# Designing an antibody Fv against a Variovorax DUF3297 protein

The target is a DUF3297 family protein from an unclassified Variovorax, possibly a single domain of it: MNDSTTRPDLPDHLSIDPRSAHHVAAVFEHDIGIRFNGKDRADVEEYCVSEGWIKVPAGKTLDRKGKPLMLKLKGKVEAFYR

The starting Fv pairs a heavy chain (HC) with a light chain (LC): VH: QVQLKQSGPGLVQPSQSLSITCTVSGFSETSYQDHWVRQSPGKGLEWLGVIFSDGSTNYNTPFTSRLSINKDNSKSQVFFKMNSLQSNDTAIYYCARERPTMVRVFAYWGQGTLVTVSA VL: DILLTQSPVILSVSPGERVSFSCRASQSIYTALHWYQQRTNGSPRLLIKYASILQSGIPSRFSGSGSGTDFTLSINSVESEDIADYYCQQMSYYFATFGAGTKLELK

The predicted pose of the binder on its target:
């Protein structure tokens, strides 16, 4: 019997940053969708459903230090596998 | 299924402008980042720039003075324009879209547009 | 800018052999290194993301490893359909860079 087809539940808090304590590599084997206030977003780098926020890049050029400006947007967060 | 279809001319005269349209189908959303990459024998794959869903852009430094990327979300189209082409700009130009996930990789690619700048 | 250096330029092997492709980053990118395959007259195709995560639909003979600055793509038993150019790529913040590529040939 093979049950490797079971996808792990998406965590309440997830980050794409491998250094983050909230990085869960197994979920990234699948396509993850995020809706924020009912609208699909593809630029989400971190979310928390229970606290109701997402982190997205500001759409700005990186500085010479290589750090992006990140925006924390508060609202209704839905995370799902596509 | 997601498809990126490119259109635009294949032969460009020196000092002229290049325009390519990338039309995306198979998505119902427009909240994705779209990239342009070119490929030449001398430099391989070379990233040119990105346009975000909100219309903001970031261009690779050598191209900032002559590259313009725009989009029309209602038509699912991304427009690439590069000015002042020279012979070393001869390349295959690709549009690419990031995976519709949190993971930022180039999952979808156009078929490529071979652009030849006459010597 | 983050430079990616791929080696060797060309790999020539017989079917069934194991091959490895090297990609070295000019600074640590942790595991944010992705691998693409490009066959003649084709567009690039994503093989592996985040150094080691195999993309759905890619044969299990492909694997990736590494973190920090040194990364490896491997094919444990080369098949004729694997003849292609292989590129590593990083997406750091809001820009990307590619390595120069490694060409895989059959003897």
């Amino acid at each position: 019997m093979n049950d490797s087809t079971t996808r792990p539940d998406l965590p309440d808090h997830l980050s794409i940053d491998p250094r983050s304590a909230h990085h869960v590599a197994a979920v990234f084997e699948h396509d993850i969708g995020i809706r924020f206030n009912g609208k699909d977003r593809a630029d989400v780098e971190e979310y928390c459903v229970s606290e109701g926020w997402i982190k997205v890049p500001a759409g700005k050029t990186l500085d010479r230090k290589g750090k992006p400006l990140m925006l924390k947007l508060k609202g209704k967060v839905e995370a799902f596998y596509r | 299924q997601v498809q990126l279809k490119q259109s635009g001319p294949g032969l460009v005269q020196p000092s002229q402008s290049l325009s390519i349209t990338c039309t995306v189908s198979g998505f119902s959303e427009t909240s994705y980042q779209d990239h342009w990459v070119r490929q030449s024998p001398g430099k391989g794959l070379e990233w040119l720039g990105v346009i975000f869903s909100d219309g903001s852009t970031n261009y690779n430094t050598p191209f900032t003075s002559r590259l313009s990327i725009n989009k029309d979300n209602s038509k699912s189209q991304v427009f690439f324009k590069m000015n002042s082409l020279q012979s070393n700009d001869t390349a295959i130009y690709y549009c690419a879209r990031e995976r519709p996930t949190m993971v930022r990789v180039f999952a979808y690619w156009g078929q490529g547009t071979l652009v030849t700048v006459s010597a | 800018d983050i430079l990616l250096t791929q080696s060797p330029v060309i790999l020539s092997v017989s079917p069934g052999e194991r091959v490895s492709f090297s990609c070295r980053a000019s600074q640590s990118i942790y595991t944010a290194l992705h691998w693409y395959q490009q066959r003649t007259n084709g567009s690039p195709r994503l093989l592996i993301k985040y150094a080691s995560i195999l993309q759905s639909g890619i044969p299990s003979r492909f694997s990736g490893s590494g973190s920090g600055t040194d990364f490896t793509l491997s094919i444990n038993s080369v098949e004729s359909e694997d003849i292609a150019d292989y590129y590593c790529q990083q997406m750091s913040y809001y820009f990307a860079t590619f390595g120069a590529g490694t060409k895989l040939e059959l003897k």

Numbering is sequential along each chain, and residues without an HC or LC prefix belong to the target. The site spans strand residues (L14, I32, I34, E45, Y47), helical F28 and E29, and charged loops around R19, D31, D40 and K60. Initially, CDR-H3 lies against the strands while LC tyrosines meet the surrounding prolines.

All structures and outcomes here are model predictions, untested by experiment. Each candidate is built on, and compared with, the best design so far: the incumbent.

## 1. HC F52N, HC M102P, LC F95V

HC F52 rests on G59, and HC M102 nestles among L14, S15, I16, I34, V44, E45 and Y47. LC F95 has no stable contact. Together, the changes are predicted to be strongly affinity-reducing.

No reliable pose emerges. Proline lacks methionine's reach and constrains the backbone, making it a plausible but unproven cause.

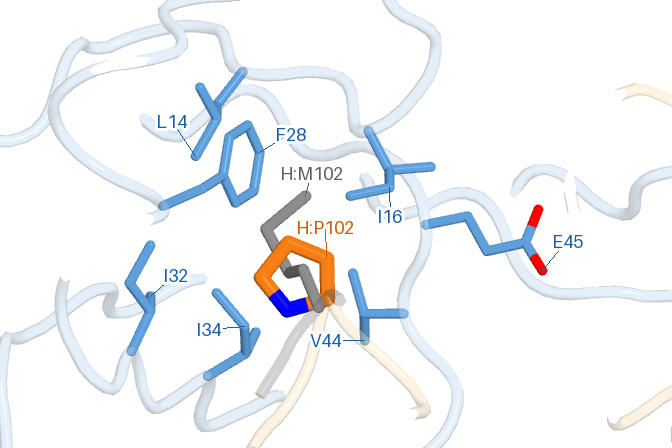
HC M102P near L14, I34 and V44, with the old side chain gray, the new one orange and target residues blue. In every panel, a dashed line is a polar contact in that particular model; the text counts only contacts that most of the models share.

## 2. HC Y32W, HC M102V, HC V103D

HC Y32 grazes A42, HC M102 fills its largely hydrophobic patch, and HC V103 leans on F28. The takeaway for this trio: predicted binding deteriorates sharply.

Again the pose is uncertain. Valine may be too short for the patch, and aspartate brings charge against an aromatic ring.

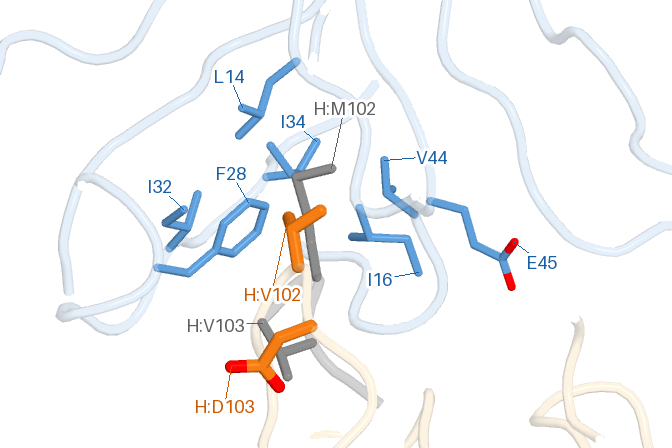
HC M102V and HC V103D near L14, F28 and I34.

## 3. HC Q33H, LC T31Y, LC S92N

HC Q33 only brushes A42 and D43, as LC T31 does P18. LC S92 makes no lasting contact. These changes are expected to strengthen the complex greatly, and the candidate becomes the incumbent.

HC H33 now packs against A42 and LC Y31 against P18, while LC N92 stays free. The pose shifts, giving HC M102 a backbone hydrogen bond with I32. Rings plausibly fill space the old side chains left open, though no change is isolated.

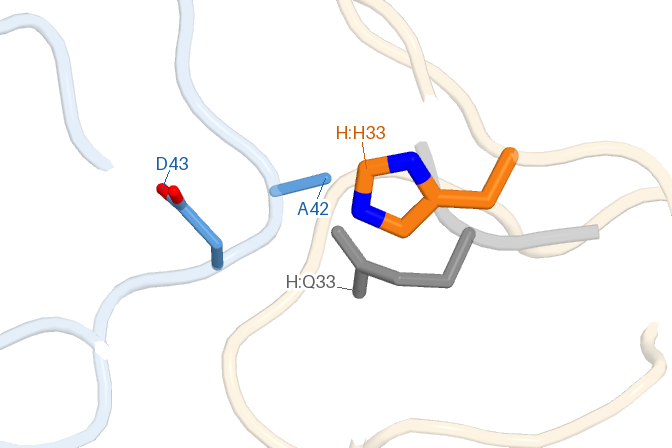
HC Q33H beside A42 and D43.

## 4. HC R99F, HC T101A, LC Y30S

HC R99 forms a salt bridge with D31 and touches R82. HC T101 also meets D31, and LC Y30 packs and hydrogen-bonds with R19. Judged against the incumbent, the set confers diminished predicted binding.

HC F99 touches D31 without a charge to pair, HC A101 skims the I32 and A42 regions, and LC S30 hardly reaches R19. Losing the polar pairings may explain the decline.

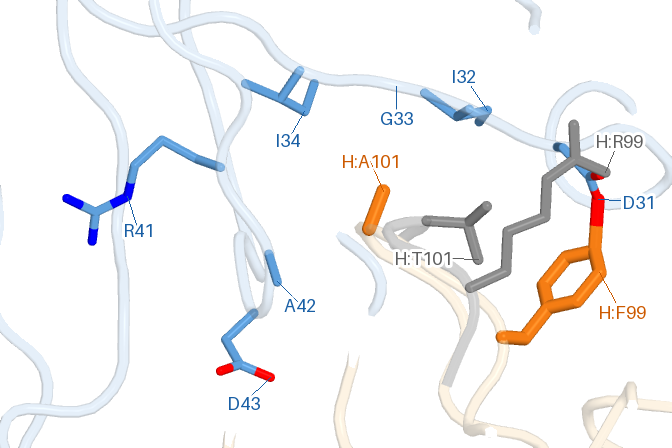
HC T101A and HC R99F near D31, I32 and A42.

## 5. HC R99F

This change alone replaces the arginine that pairs with D31 and lies against R82. Its modelled effect on binding is detrimental.

Phenylalanine retains both neighbors but loses the salt bridge. With the rest of the loop unchanged, packing apparently cannot make up for it.

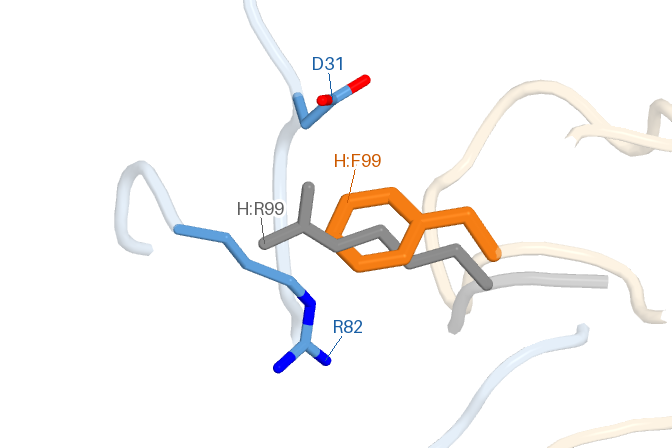
HC R99F beside D31 and R82.

## 6. HC T101A

The threonine being shortened rests on D31. In complex with the target, HC T101A is predicted to be affinity-neutral, and the incumbent stays.

Alanine keeps that contact, suggesting that threonine's hydroxyl and methyl groups contribute little.

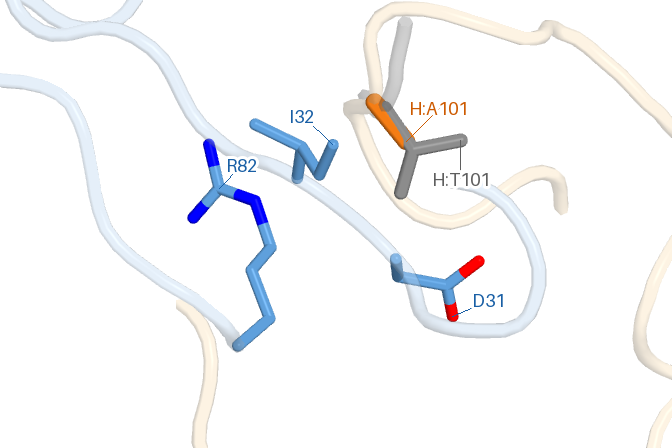
HC T101A near D31, I32 and R82.

## 7. HC E29D, HC N58L, LC I53F

HC E29 lies against R82, HC N58 grazes K60, and LC I53 contacts F28. Here, computed binding deteriorates.

LC F53 covers both F28 and E29, but neither HC replacement holds a contact, and HC H33 leaves A42. Aspartate may be too short to reach R82.

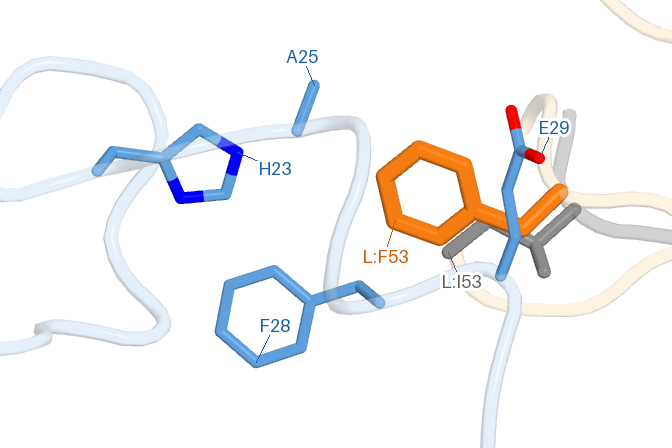
LC I53F near F28 and E29.

## 8. HC S56D, LC Y31K, LC Y93M

HC S56 has no persistent partner, LC Y31 sits on P18, and LC Y93 meets D43. The combination is expected to weaken the complex.

HC D56 remains unengaged, LC K31 keeps P18, and LC M93 moves to P57. LC Y30 loses its hydrogen bond to R19. Flexible side chains may support this surface less well than rings do.

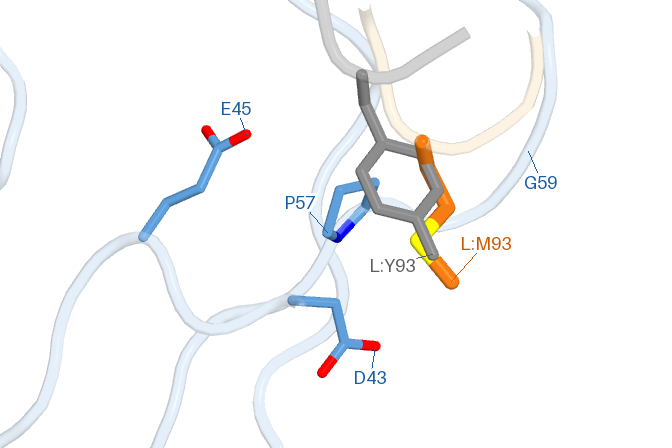
LC Y93M near D43, E45 and P57.

## 9. HC T57I, HC P100R, LC Y30N

HC T57 is not steadily engaged. HC P100 meets R82 through packing and a backbone hydrogen bond, and LC Y30 holds R19. Relative to the incumbent, these changes confer weaker predicted binding.

HC I57 gains nothing. HC R100 keeps the R82 bond, adds one to the D40 backbone and touches R41 and A42. LC N30 preserves the R19 bond without the packing, a loss that may outweigh those additions.

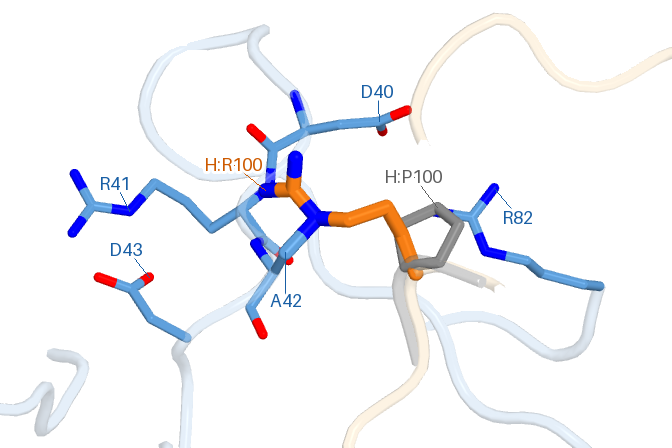
HC P100R near D40, R41, A42 and R82.

## 10. HC E29Q, LC Y31L, LC Y50F

HC E29 contacts R82, LC Y31 covers P18, and LC Y50 spans I16 and P18. The computed effect on binding is strongly detrimental.

HC Q29 scarcely reaches R82, LC L31 retains P18, and LC F50 keeps only I16. The LC Y30 bond to R19 also disappears. Removing a negative charge near R82 and loosening the tyrosine cluster could both contribute.

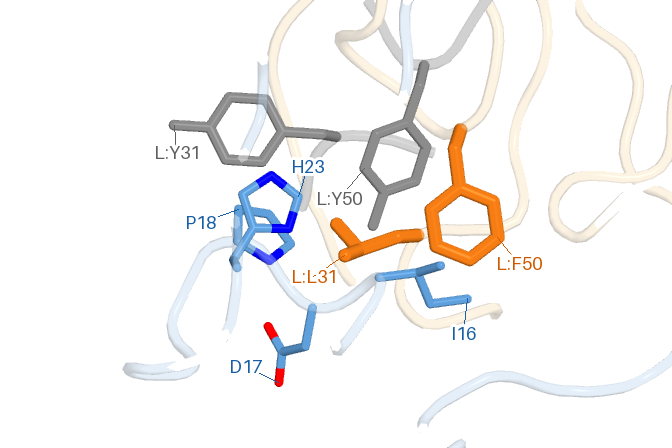
LC Y50F and LC Y31L near I16 and P18.

## 11. HC S31R, LC Y30E, LC I53R

HC S31 touches D40, LC Y30 engages R19, and LC I53 rests on F28. This variant is predicted to be strongly affinity-reducing.

There is no dependable pose to interpret. Although HC R31 and LC E30 look complementary to D40 and R19, charge matching may not compensate for altered shape.

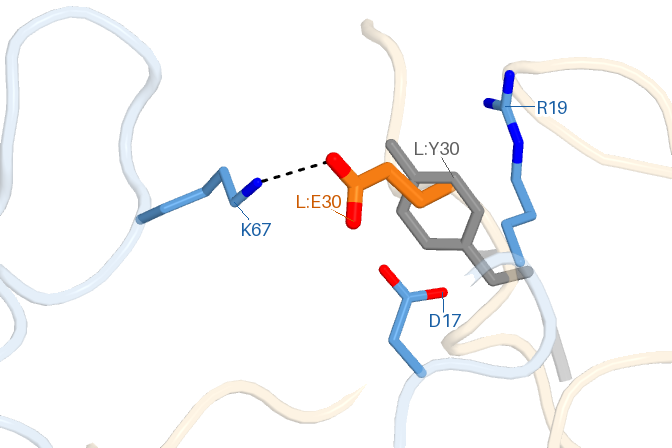
LC Y30E near D17, R19 and K67.

## 12. HC R99F, HC P100S, HC T101A

In the incumbent, HC R99 pairs with D31 and touches R82, HC P100 holds R82, and HC T101 contacts D31. The takeaway: predicted binding improves, and this candidate becomes the incumbent.

HC F99 moves onto E29 and H30, and HC S100 onto D31 and I32. HC A101 packs against G33 and forms backbone hydrogen bonds with I32 and V44. HC S31 now bonds to D40 and R82, and HC Y32 to D31.

Neither HC R99F nor HC T101A helps alone. Removing proline probably lets the loop reseat so that all three fit, although HC P100S is never tried by itself.

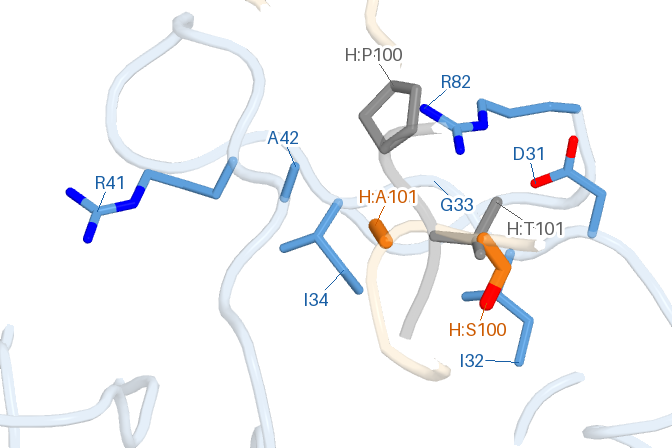
HC T101A and HC P100S near D31, I32 and G33.

## 13. HC S100N

The serine lies against D31 and I32. Swapping it for asparagine is expected to weaken the complex.

HC N100 keeps both contacts and adds a hydrogen bond to the H30 backbone, so the contacts do not explain the decline. The larger amide may be awkward to accommodate.

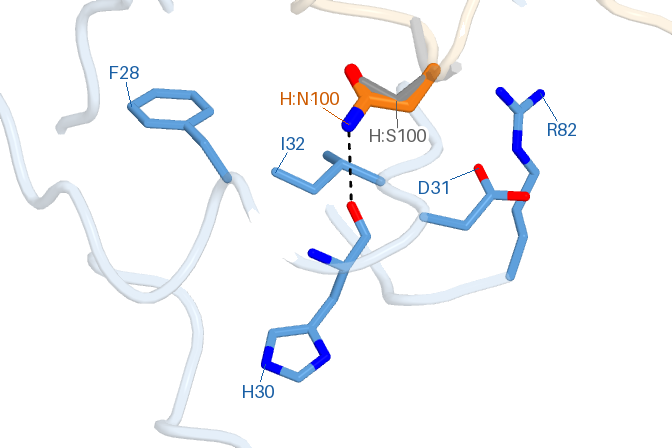
HC S100N near H30, D31 and I32.

## 14. HC R104L, LC Y31S, LC Y94Q

HC R104 brushes A42, LC Y31 covers D17 and P18, and LC Y94 contacts K60. Judged against the incumbent, the trio confers greatly diminished predicted binding.

HC L104 meets D43, but LC S31 barely reaches P18 and LC Q94 disengages. Lost aromatic packing is a likely contributor.

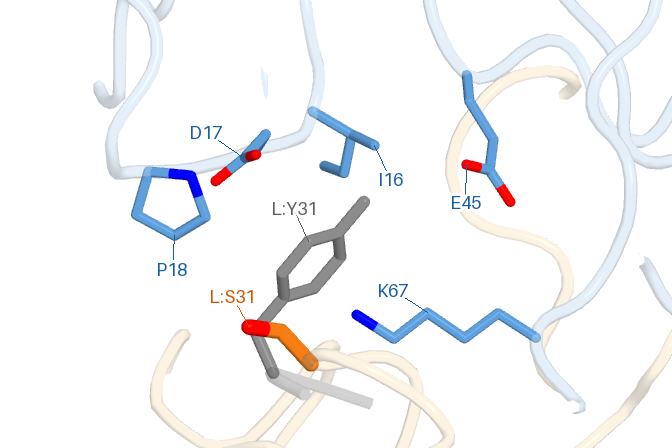
LC Y31S near D17 and P18.

## 15. HC S100Y, HC A101L, LC S28Y

HC S100 touches D31 and I32, while HC A101 sits on G33 and bonds with I32 and V44. LC S28 packs on K65 and hydrogen-bonds to its backbone. The modelled effect on binding is highly detrimental.

HC L101 keeps its backbone bonds and gains neighbors, but HC Y100 makes only glancing contact. LC Y28 loses the K65 bond, and the CDR-H1 bonds to D40 and D31 vanish. Added bulk may displace the neighboring loop.

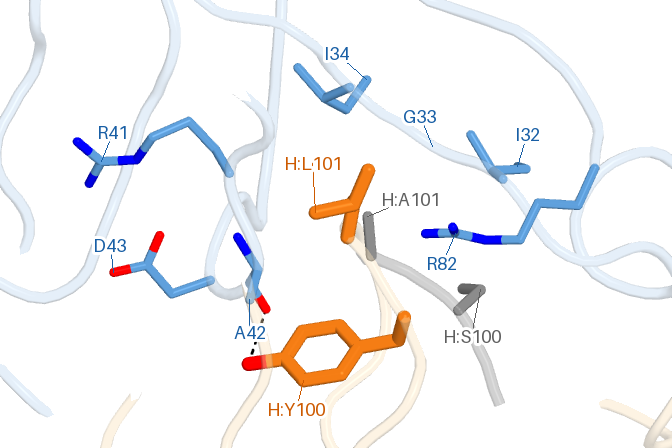
HC A101L and HC S100Y near I32, G33 and R82.

## 16. LC Y30S

The tyrosine now hydrogen-bonds to D17, shares a backbone bond with K65, and packs against K65 and K67. LC Y30S is predicted to be affinity-reducing.

Serine offers only a hydrogen bond to R19. This isolated change suggests that a small polar group cannot replace the ring, consistent with candidates 4 and 9.

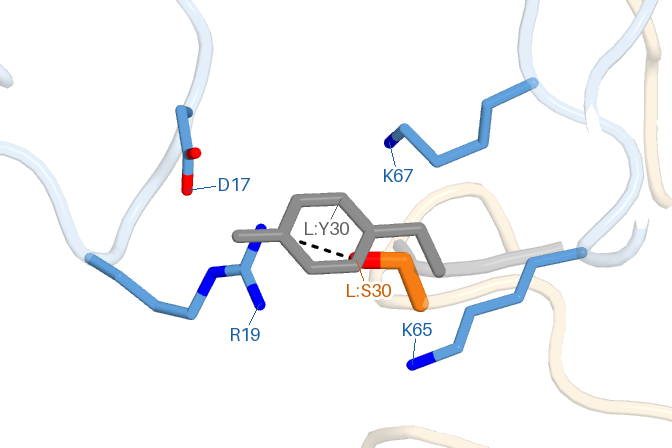
LC Y30S near D17, R19, K65 and K67.

## 17. HC N58K

The asparagine makes only fleeting contact with K60. With lysine in its place, computed binding improves, and the candidate becomes the incumbent.

HC K58 has no stable partner itself. LC N92 now packs against K60 and bonds to its backbone, and LC Y93 reaches G59, while LC Y94 releases K60. The benefit seems indirect, and the contacts leave its cause unclear.

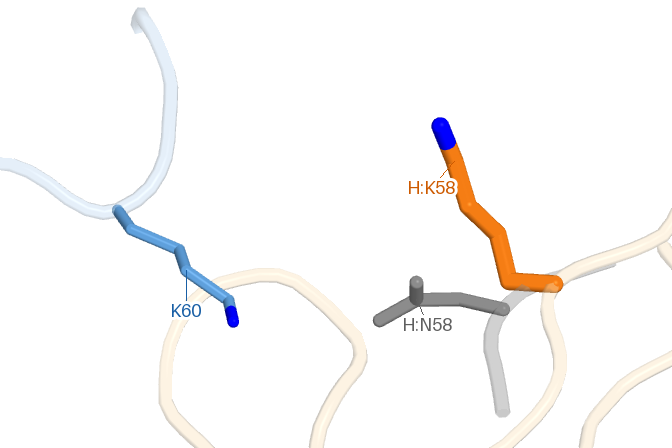
HC N58K near K60.

## The final design

Candidate 17 is the best overall, with a confidently modelled interface and far better predicted binding than the start. It carries HC Q33H, N58K, R99F, P100S and T101A, plus LC T31Y and S92N.

Its sequence is: VH: QVQLKQSGPGLVQPSQSLSITCTVSGFSETSYHDHWVRQSPGKGLEWLGVIFSDGSTKYNTPFTSRLSINKDNSKSQVFFKMNSLQSNDTAIYYCAREFSAMVRVFAYWGQGTLVTVSA VL: DILLTQSPVILSVSPGERVSFSCRASQSIYYALHWYQQRTNGSPRLLIKYASILQSGIPSRFSGSGSGTDFTLSINSVESEDIADYYCQQMNYYFATFGAGTKLELK

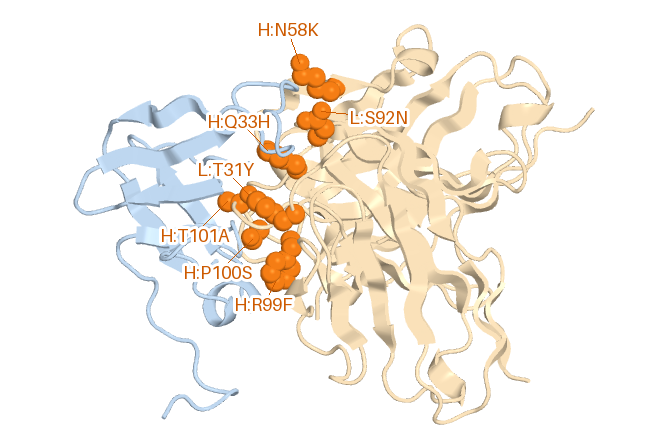
The whole final complex, with the target pale blue, the binder pale orange and side chains that differ from the start shown as orange spheres.

## What this target wants

The predictions favor a CDR-H3 that lies close against the target's strands. Small residues at HC 100 and 101 suit backbone pairing with I32, D43 and V44, and HC F99 is favored only alongside HC S100 and A101. Long, hydrophobic HC M102 fills the L14, I34 and Y47 patch, while HC V103 covers F28.

Around this core, the models favor tyrosines at LC 30, 31 and 50, facing I16 through R19 and the K65 loop. HC E29, S31, Y32 and H33 engage R82, D40, D31 and A42. LC N92 and Y93 meet the K60 region, apparently helped by HC K58.

The predictions argue against enlarging HC S100 or trimming LC Y30. Evidence from combined changes also cautions against shortening HC M102, removing other LC rings, or placing charges against F28. Extra contacts alone do not guarantee better predicted binding.